Scientist: The target is the SseB protein C-terminal domain-containing protein from Pseudomonadaceae.

Target sequence: MSSTIHSTHYADSPDLALAALRHPTLEQALSSACAQLAVREAYLAALRDPAIGPQPRLLLAISGADVRGQRRLAALVAELLPDEVELDLIELADDNLSRAVRERCQAFYCA

Starting binder: HLKLFAAYSKFTDVNGNTYTGMFFEPYDEDDDDDEYEDELSGVAFKDDGSSEYVILYVPAYSIKIDKNTIEADAKLYDENGNFMDELTFTLTR

The predicted pose of the binder on its target:
């Protein structure tokens, strides 16, 4: 193993940090879209990655939607957000980030 | 029509810890009747490299937008919901 094991970093590494974000108005707008796009679950969070920069990024994590649905949801969020706010959209998977999202955040949408 | 107001913030708590964060608030010119006291949300990560963060609440009525400046008041809570501090911040573009 020639590099640091990244999969354990979320518990042991302070470099990547996740904060639960609750924004009822944004969540309500996104929930309507999630229902139309066959999303199963959706979470909002703030993600800090010092390797990219000191500014937090908005994270939208979802499951259930296909690629077309994911694109439409990202376009809606981009229309709602100011240009200076960067959005990451991810599909929840069996990885450390997805586990942290489910453990530390509350879904704002569940089908 | 809905358009979000957003800002990045940097501040220091009562214990001298510095934070870098973000908050969001919908701003709808046609809906003056909404009050966002203690209901606005935002988070800020502690600048010490840890995963610690605080919750920011920004009353919508405190947001003042002038041509080059945004001024607002924020209440800070720890991640468990305990009140920490209240501050005013100013952003210039």
């Amino acid at each position: 193993m020639s590099s640091t094991i990244h999969s354990t970093h979320y518990a042991d590494s302070p470099d990547l940090a996740l904060a639960a974000l609750r924004h009822p108005t944004l969540e309500q707008a996104l929930s309507s879209a999630c229902a139309q796009l066959a999303v199963r679950e959706a979470y909002l969070a703030a993600l800090r990655d010092p390797a990219i920069g000191p500014q937090p990024r908005l994270l939208l994590a979802i499951s259930g939607a296909d690629v077309r649905g994911q694109r439409r949801l990202a376009a809606l969020v981009a229309e709602l957000l100011p240009d200076e706010v960067e959005l990451d959209l991810i599909e929840l998977a069996d990885d450390n980030l997805s586990r942290a999202v489910r453990e530390r955040c509350q879904a704002f949408y569940c089908a | 029509h809905l358009k979000l107001f957003a800002a990045y913030s940097k501040f220091t708590d009562v214990n001298g810890n510095t934070y870098t964060g973000m908050f969001f608030e919908p701003y709808d010119e046609d809906d003056d009747d909404d009050e966002y006291e203690d209901e606005l949300s935002g988070v800020a990560f502690k600048d010490d490299g840890s995963s610690e963060y605080v919750i920011l609440y920004v009353p919508a009525y405190s947001i003042k937008i002038d041509k080059n400046t945004i001024e607002a008041d924020a209440k800070l809570y720890d991640e468990n919901g305990n009140f920490m501090d209240e501050l005013t911040f100013t952003l210039t573009r």

Colleague: Structures and effects on binding alike are computed, not measured, with each verdict reflecting how a structure prediction model rates the interface.

Scientist: With the starting binder as the reference, what does S51D do?

Colleague: Predicted binding is about the same. In a binder loop, Ser51 grazes target Leu16, Ala17 and Arg104. Aspartate forms a salt bridge with Arg104, but binder Tyr8 and Ser41 lose hydrogen bonds to the target backbone, perhaps offsetting it. The reference stays.

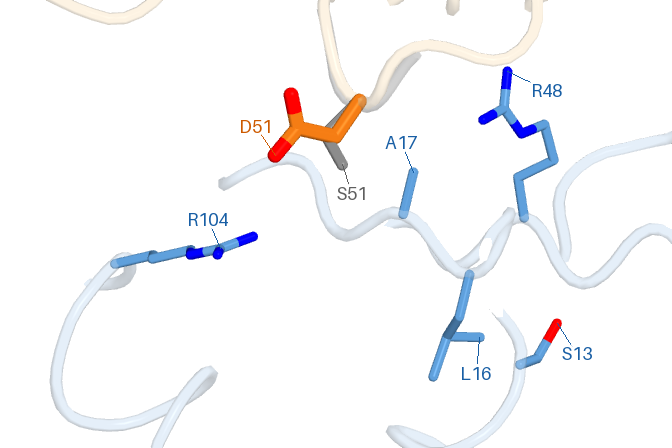
S51D, with the old side chain gray, the new one orange and target residues blue, including Leu16, Ala17 and Arg104. Throughout, dashed lines are the polar contacts of just the one model drawn; the discussion ignores those that don't recur across predictions.

Scientist: What about K46G?

Colleague: It is inferior by the score and is dropped. Lys46, in the binder's third strand, hydrogen-bonds through its backbone to target Arg48. Glycine could make that bond too, but the variant cannot be placed reliably. Its flexibility may loosen the strand.

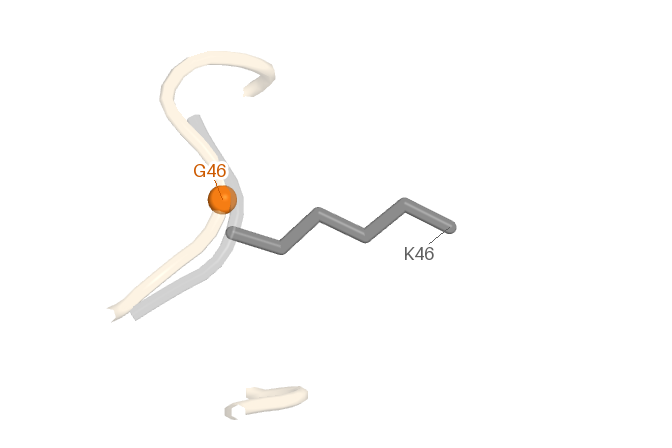
K46G, with no target residue near enough to draw.

Scientist: And F45Y together with Y53P?

Colleague: Predicted binding is far weaker, so neither is kept. Binder Phe45, in the third strand, rests against target Ala17 to Ala19, Ala46 to Arg48, and Pro56, while binder Tyr53, in the fourth, meets Ala19. The variant's pose is uncertain. A hydroxyl may suit that largely nonpolar site poorly, and proline can disrupt a strand, but this pair cannot separate the effects.

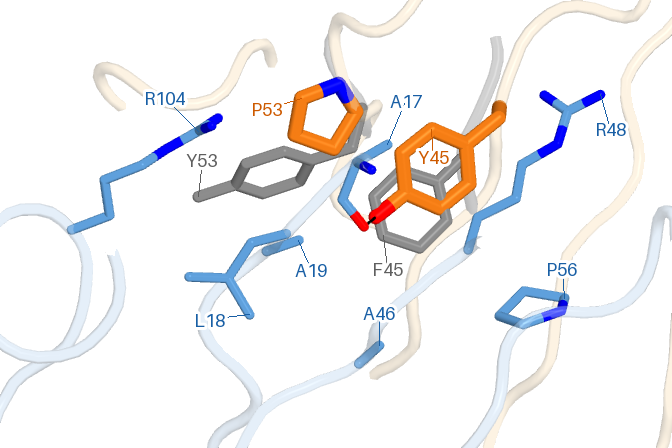
F45Y and Y53P, with target residues including Ala17, Ala19, Arg48 and Pro56.

Scientist: How does P59Y fare?

Colleague: It is superior by the score and becomes the reference. Neither residue at this fourth-strand position contacts the target consistently, so the effect seems indirect, perhaps through a more regular strand without proline. Binder Lys3 gains a hydrogen bond to the backbone of target Leu81, and binder Tyr8 switches its bond from target Glu84 to Pro56, although binder Phe24 loses its bond to target His23.

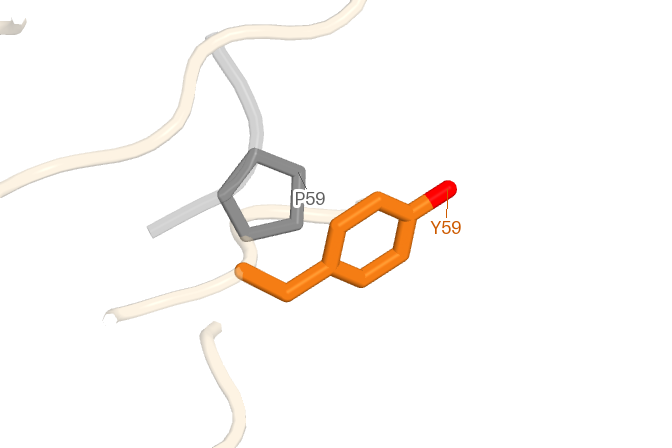
P59Y, with the old binder laid onto the new pose and no target residue near enough to draw.

Scientist: What does S51D do on this reference?

Colleague: The score hardly moves, and serine stays. Asp51 settles against target Ala17, which serine only brushes. Binder Phe24 and Pro26 gain contacts while Leu4, Thr20 and Tyr27 lose some, apparently an even trade.

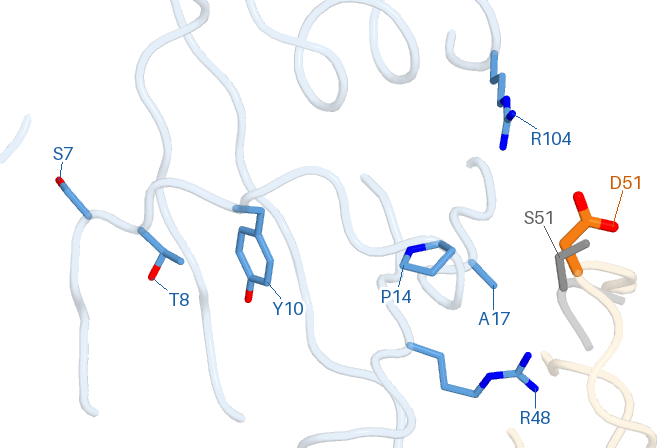
S51D, with target residues including Pro14, Ala17 and Arg48.

Scientist: And N82L?

Colleague: Predicted binding is essentially unchanged, so the swap is left out. Binder loop residue Asn82 has no regular partner, whereas leucine lies against target Met1, Ser2 and Ser3. Covering a possibly mobile chain end may be worth little.

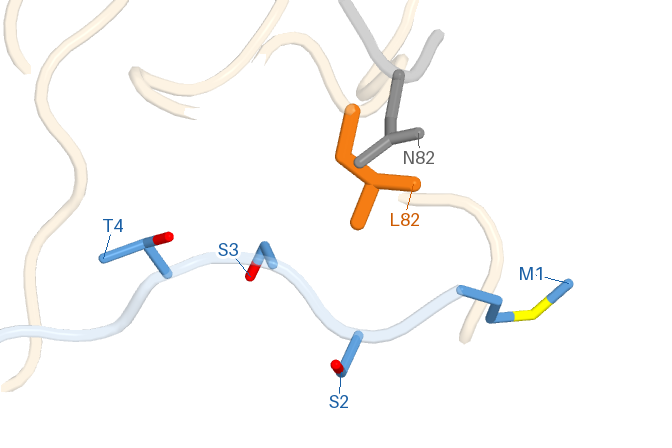
N82L beside target Met1, Ser2, Ser3 and Thr4.

Scientist: What happens with F45H plus R93Q?

Colleague: This variant is far inferior by the score and is discarded. It has no dependable pose. Binder Arg93, at the chain's end, only skims target Pro82, while Phe45 fills a broad site. That makes the smaller, more polar histidine the likelier cause, though neither swap is isolated.

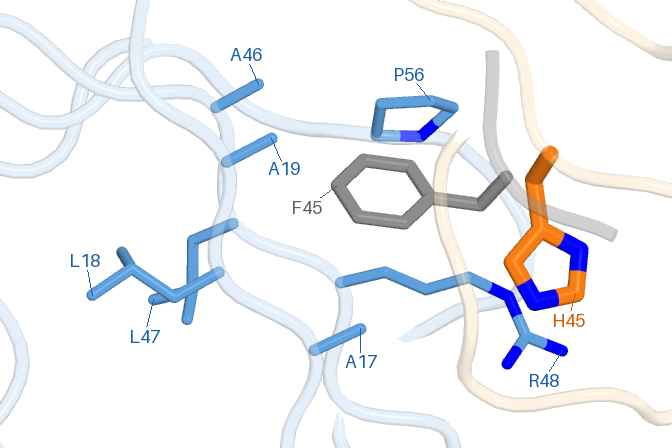
F45H, with target Ala17 to Ala19, Ala46 to Arg48, and Pro56.

Scientist: How about K3M?

Colleague: It scores level with the reference, which stands. Binder loop residue Lys3 hydrogen-bonds to the backbone of target Ala78, Glu79 and Leu81, around a helix end. Methionine's side chain cannot, and merely grazes Glu79 and Leu80. Water may compete for such bonds, limiting their value.

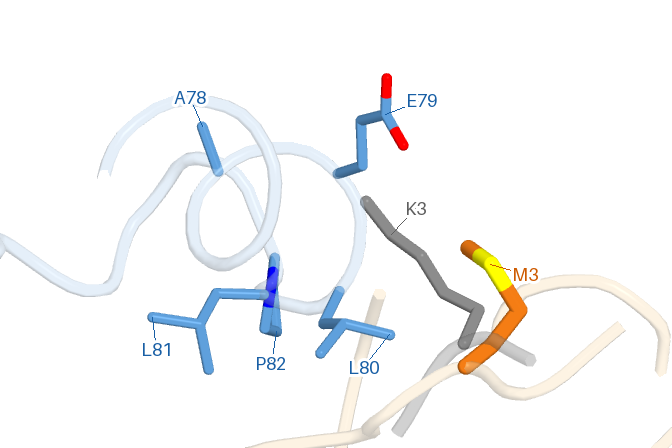
K3M beside target Ala78 through Pro82.

Scientist: What about S51D with S62M?

Colleague: Predicted binding is stronger, and both swaps enter the reference. Binder Asp51 now hydrogen-bonds to target Ser7 and the backbone of Thr8 and His9, a polar stretch suited to a carboxylate. Binder position 62, in the fourth strand, has no consistent contact before or after. Since S51D alone is neutral, Met62 seems to contribute, by itself or jointly, but the contacts don't show how.

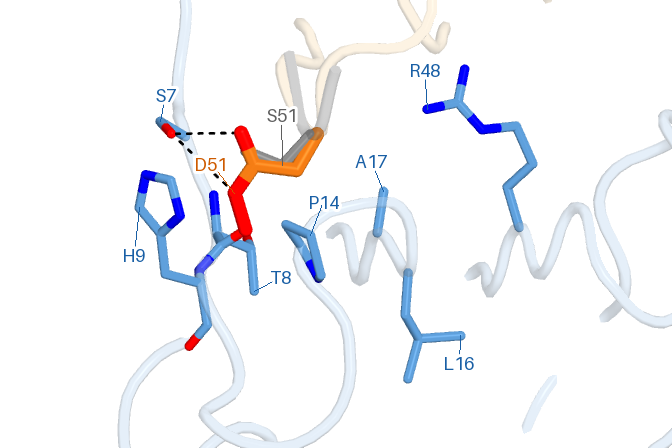
S51D, with target residues including Ser7, Thr8, His9 and Ala17.

Scientist: What does N80D do?

Colleague: It makes no real difference to the score and isn't retained. In this binder loop, asparagine and aspartate both hydrogen-bond to target Thr4, so the charge seems to add little.

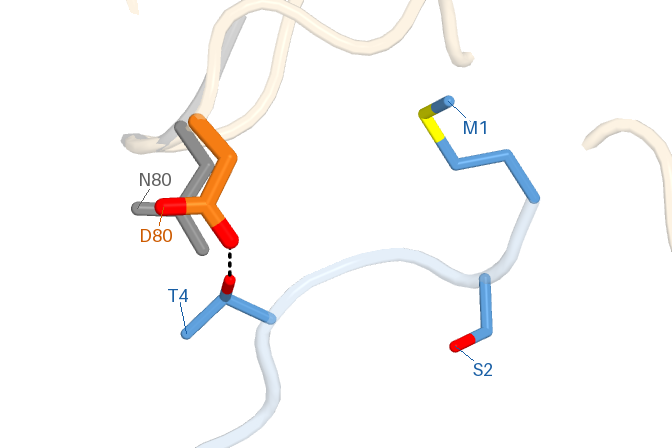
N80D beside target Met1, Ser2 and Thr4.

Scientist: And Y53H?

Colleague: Predicted binding holds steady, and tyrosine stays. Binder Tyr53 shares a backbone hydrogen bond with target His6 and leans on His6, Leu18 and Ala19. Histidine keeps only Ala19, and binder Asp51 lets go of target Ser7. Those lost contacts appear dispensable here.

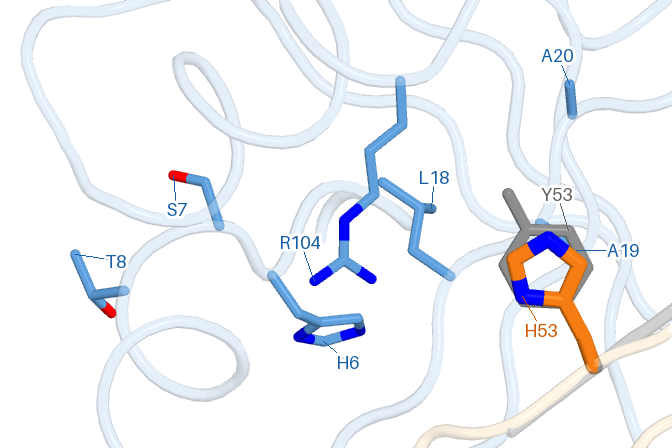
Y53H, with target residues including His6, Leu18 and Ala19.

Scientist: How does F45W compare?

Colleague: By the score it is far inferior, so phenylalanine remains. Tryptophan still reaches target Ala17, Ala19, Ala46, Arg48 and Pro56, but loses Leu18 and Leu47. Binder Leu2, Thr20 and Asp51 also lose contacts, suggesting that the larger ring fits poorly and shifts the binder.

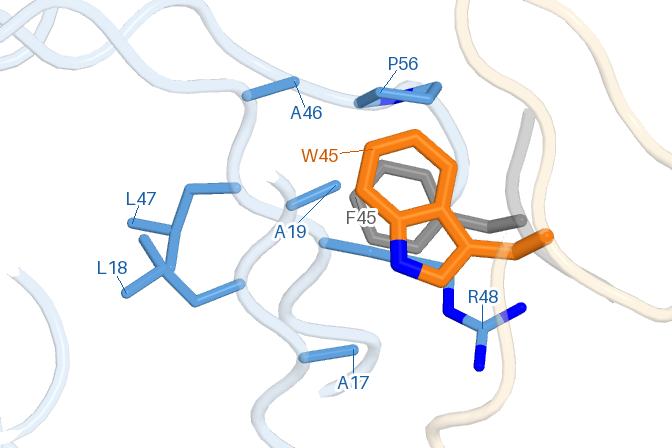
F45W, with target residues including Leu18, Leu47, Arg48 and Pro56.

Scientist: And F45Y by itself?

Colleague: Predicted binding is much weaker, and the swap is rejected. Tyrosine hydrogen-bonds to the backbone of target Ala17 and Ala46, yet gives up close packing with Leu18, Ala19, Ala46 and Leu47. Satisfying the hydroxyl may pull the ring from its seat, costing more than the bonds return.

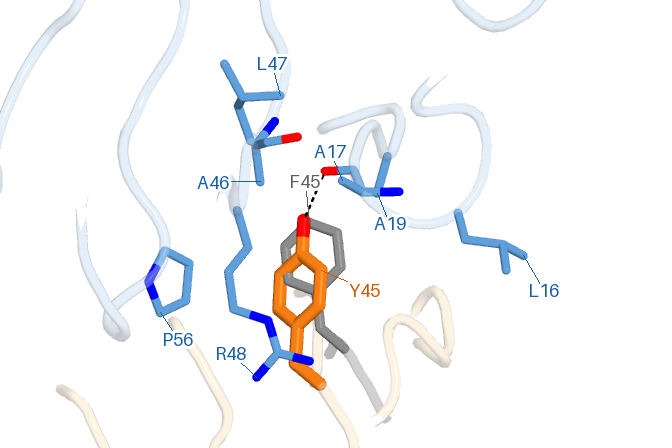
F45Y, with target residues including Ala17, Ala46, Arg48 and Pro56.

Scientist: What about R93N?

Colleague: The two designs score alike, leaving the reference in place. The binder's terminal arginine brushes target Pro82, and asparagine only skims Leu80 to Pro82, as fits a peripheral position.

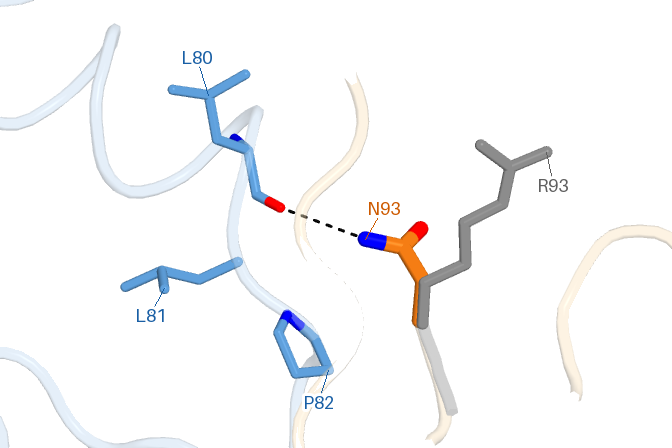
R93N beside target Leu80, Leu81 and Pro82.

Scientist: What comes of V43A with D51G?

Colleague: The pair is inferior by the score and is set aside. At binder position 43, in the third strand, both residues lightly touch target Ala19, Ala20, Leu21 and Ala46. Binder Gly51 bonds through its backbone to target Thr8 and His9 but lacks the Ser7 bond, and binder Ser50 loses its bond to target Arg48. A looser loop or alanine's lower strand preference could be responsible.

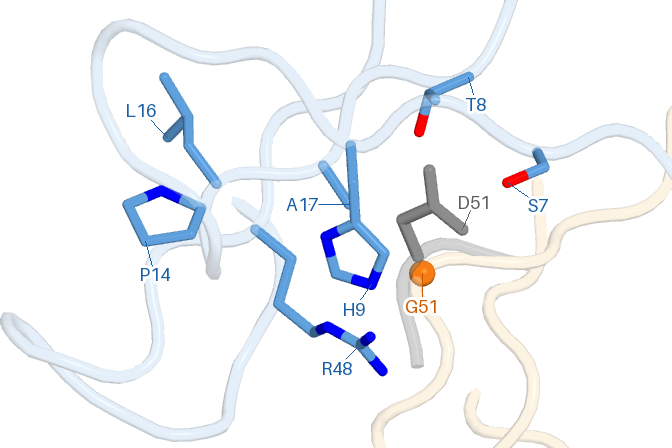
D51G, with target residues including Ser7, Thr8, His9 and Arg48.

Scientist: And V43P?

Colleague: Predicted binding is stronger, making this the reference. Proline sits against target Ala19, which valine only grazes. Binder Leu4 gains contact with target Leu81, and binder Met22 with target Arg57 and Leu58, while binder Lys3, Pro26 and Ser41 lose contacts. Proline often disturbs strands, but here its ring may fix a shape that fits.

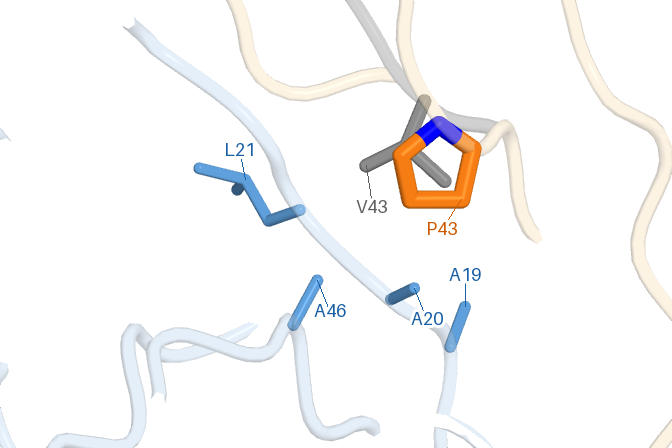
V43P beside target Ala19, Ala20, Leu21 and Ala46.

Scientist: How about N80D with M84L?

Colleague: Predicted binding is weaker, so neither carries forward. Binder Asp80 keeps the bond to target Thr4, but its bond to the target backbone moves from Ser2 to Thr4. Binder position 84, in the sixth strand, just brushes target Ser3 either way. N80D alone is neutral on an earlier reference, which doesn't settle its role here, and these small shifts give no clear explanation.

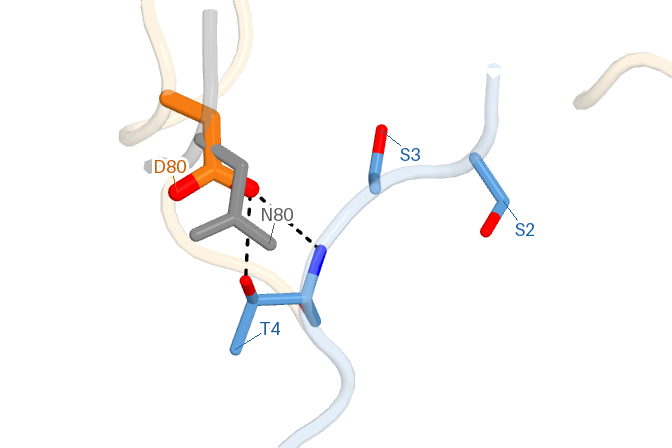
N80D beside target Ser2, Ser3 and Thr4.

Scientist: Which design is best overall?

Colleague: The one carrying V43P, S51D, P59Y and S62M. It is far superior to the start by the score, with a confidently predicted interface.

Final binder: HLKLFAAYSKFTDVNGNTYTGMFFEPYDEDDDDDEYEDELSGPAFKDDGSDEYVILYVYAYMIKIDKNTIEADAKLYDENGNFMDELTFTLTR

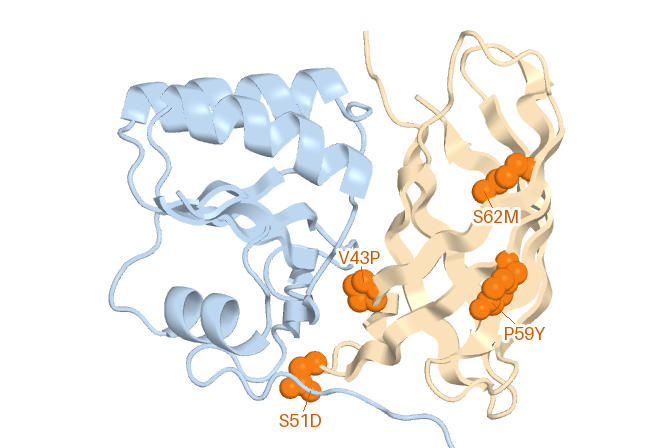
The final complex, with the target pale blue, the binder pale orange and side chains that differ from the start as orange spheres.

Scientist: So what does this target want from a binder?

Colleague: The predictions most clearly favor phenylalanine at binder position 45, against target Ala17, Ala19, Ala46, Arg48 and Pro56. Nearby they favor proline at 43 and, alongside Met62, aspartate at 51 facing target Ser7 to His9. Away from the interface, they prefer tyrosine to proline at 59.

Binder Leu2, Leu4, Tyr8, Met22 and Phe24 supply further nonpolar and aromatic contact, though no swap tests them. The backbones of binder Lys46 and Ser50 hold target Arg48.

The predictions argue against a larger or more polar ring at 45 and against glycine at 46. Single swaps at binder positions 3, 53, 80, 82 and 93 change little, so an added contact alone is no reason to expect stronger binding.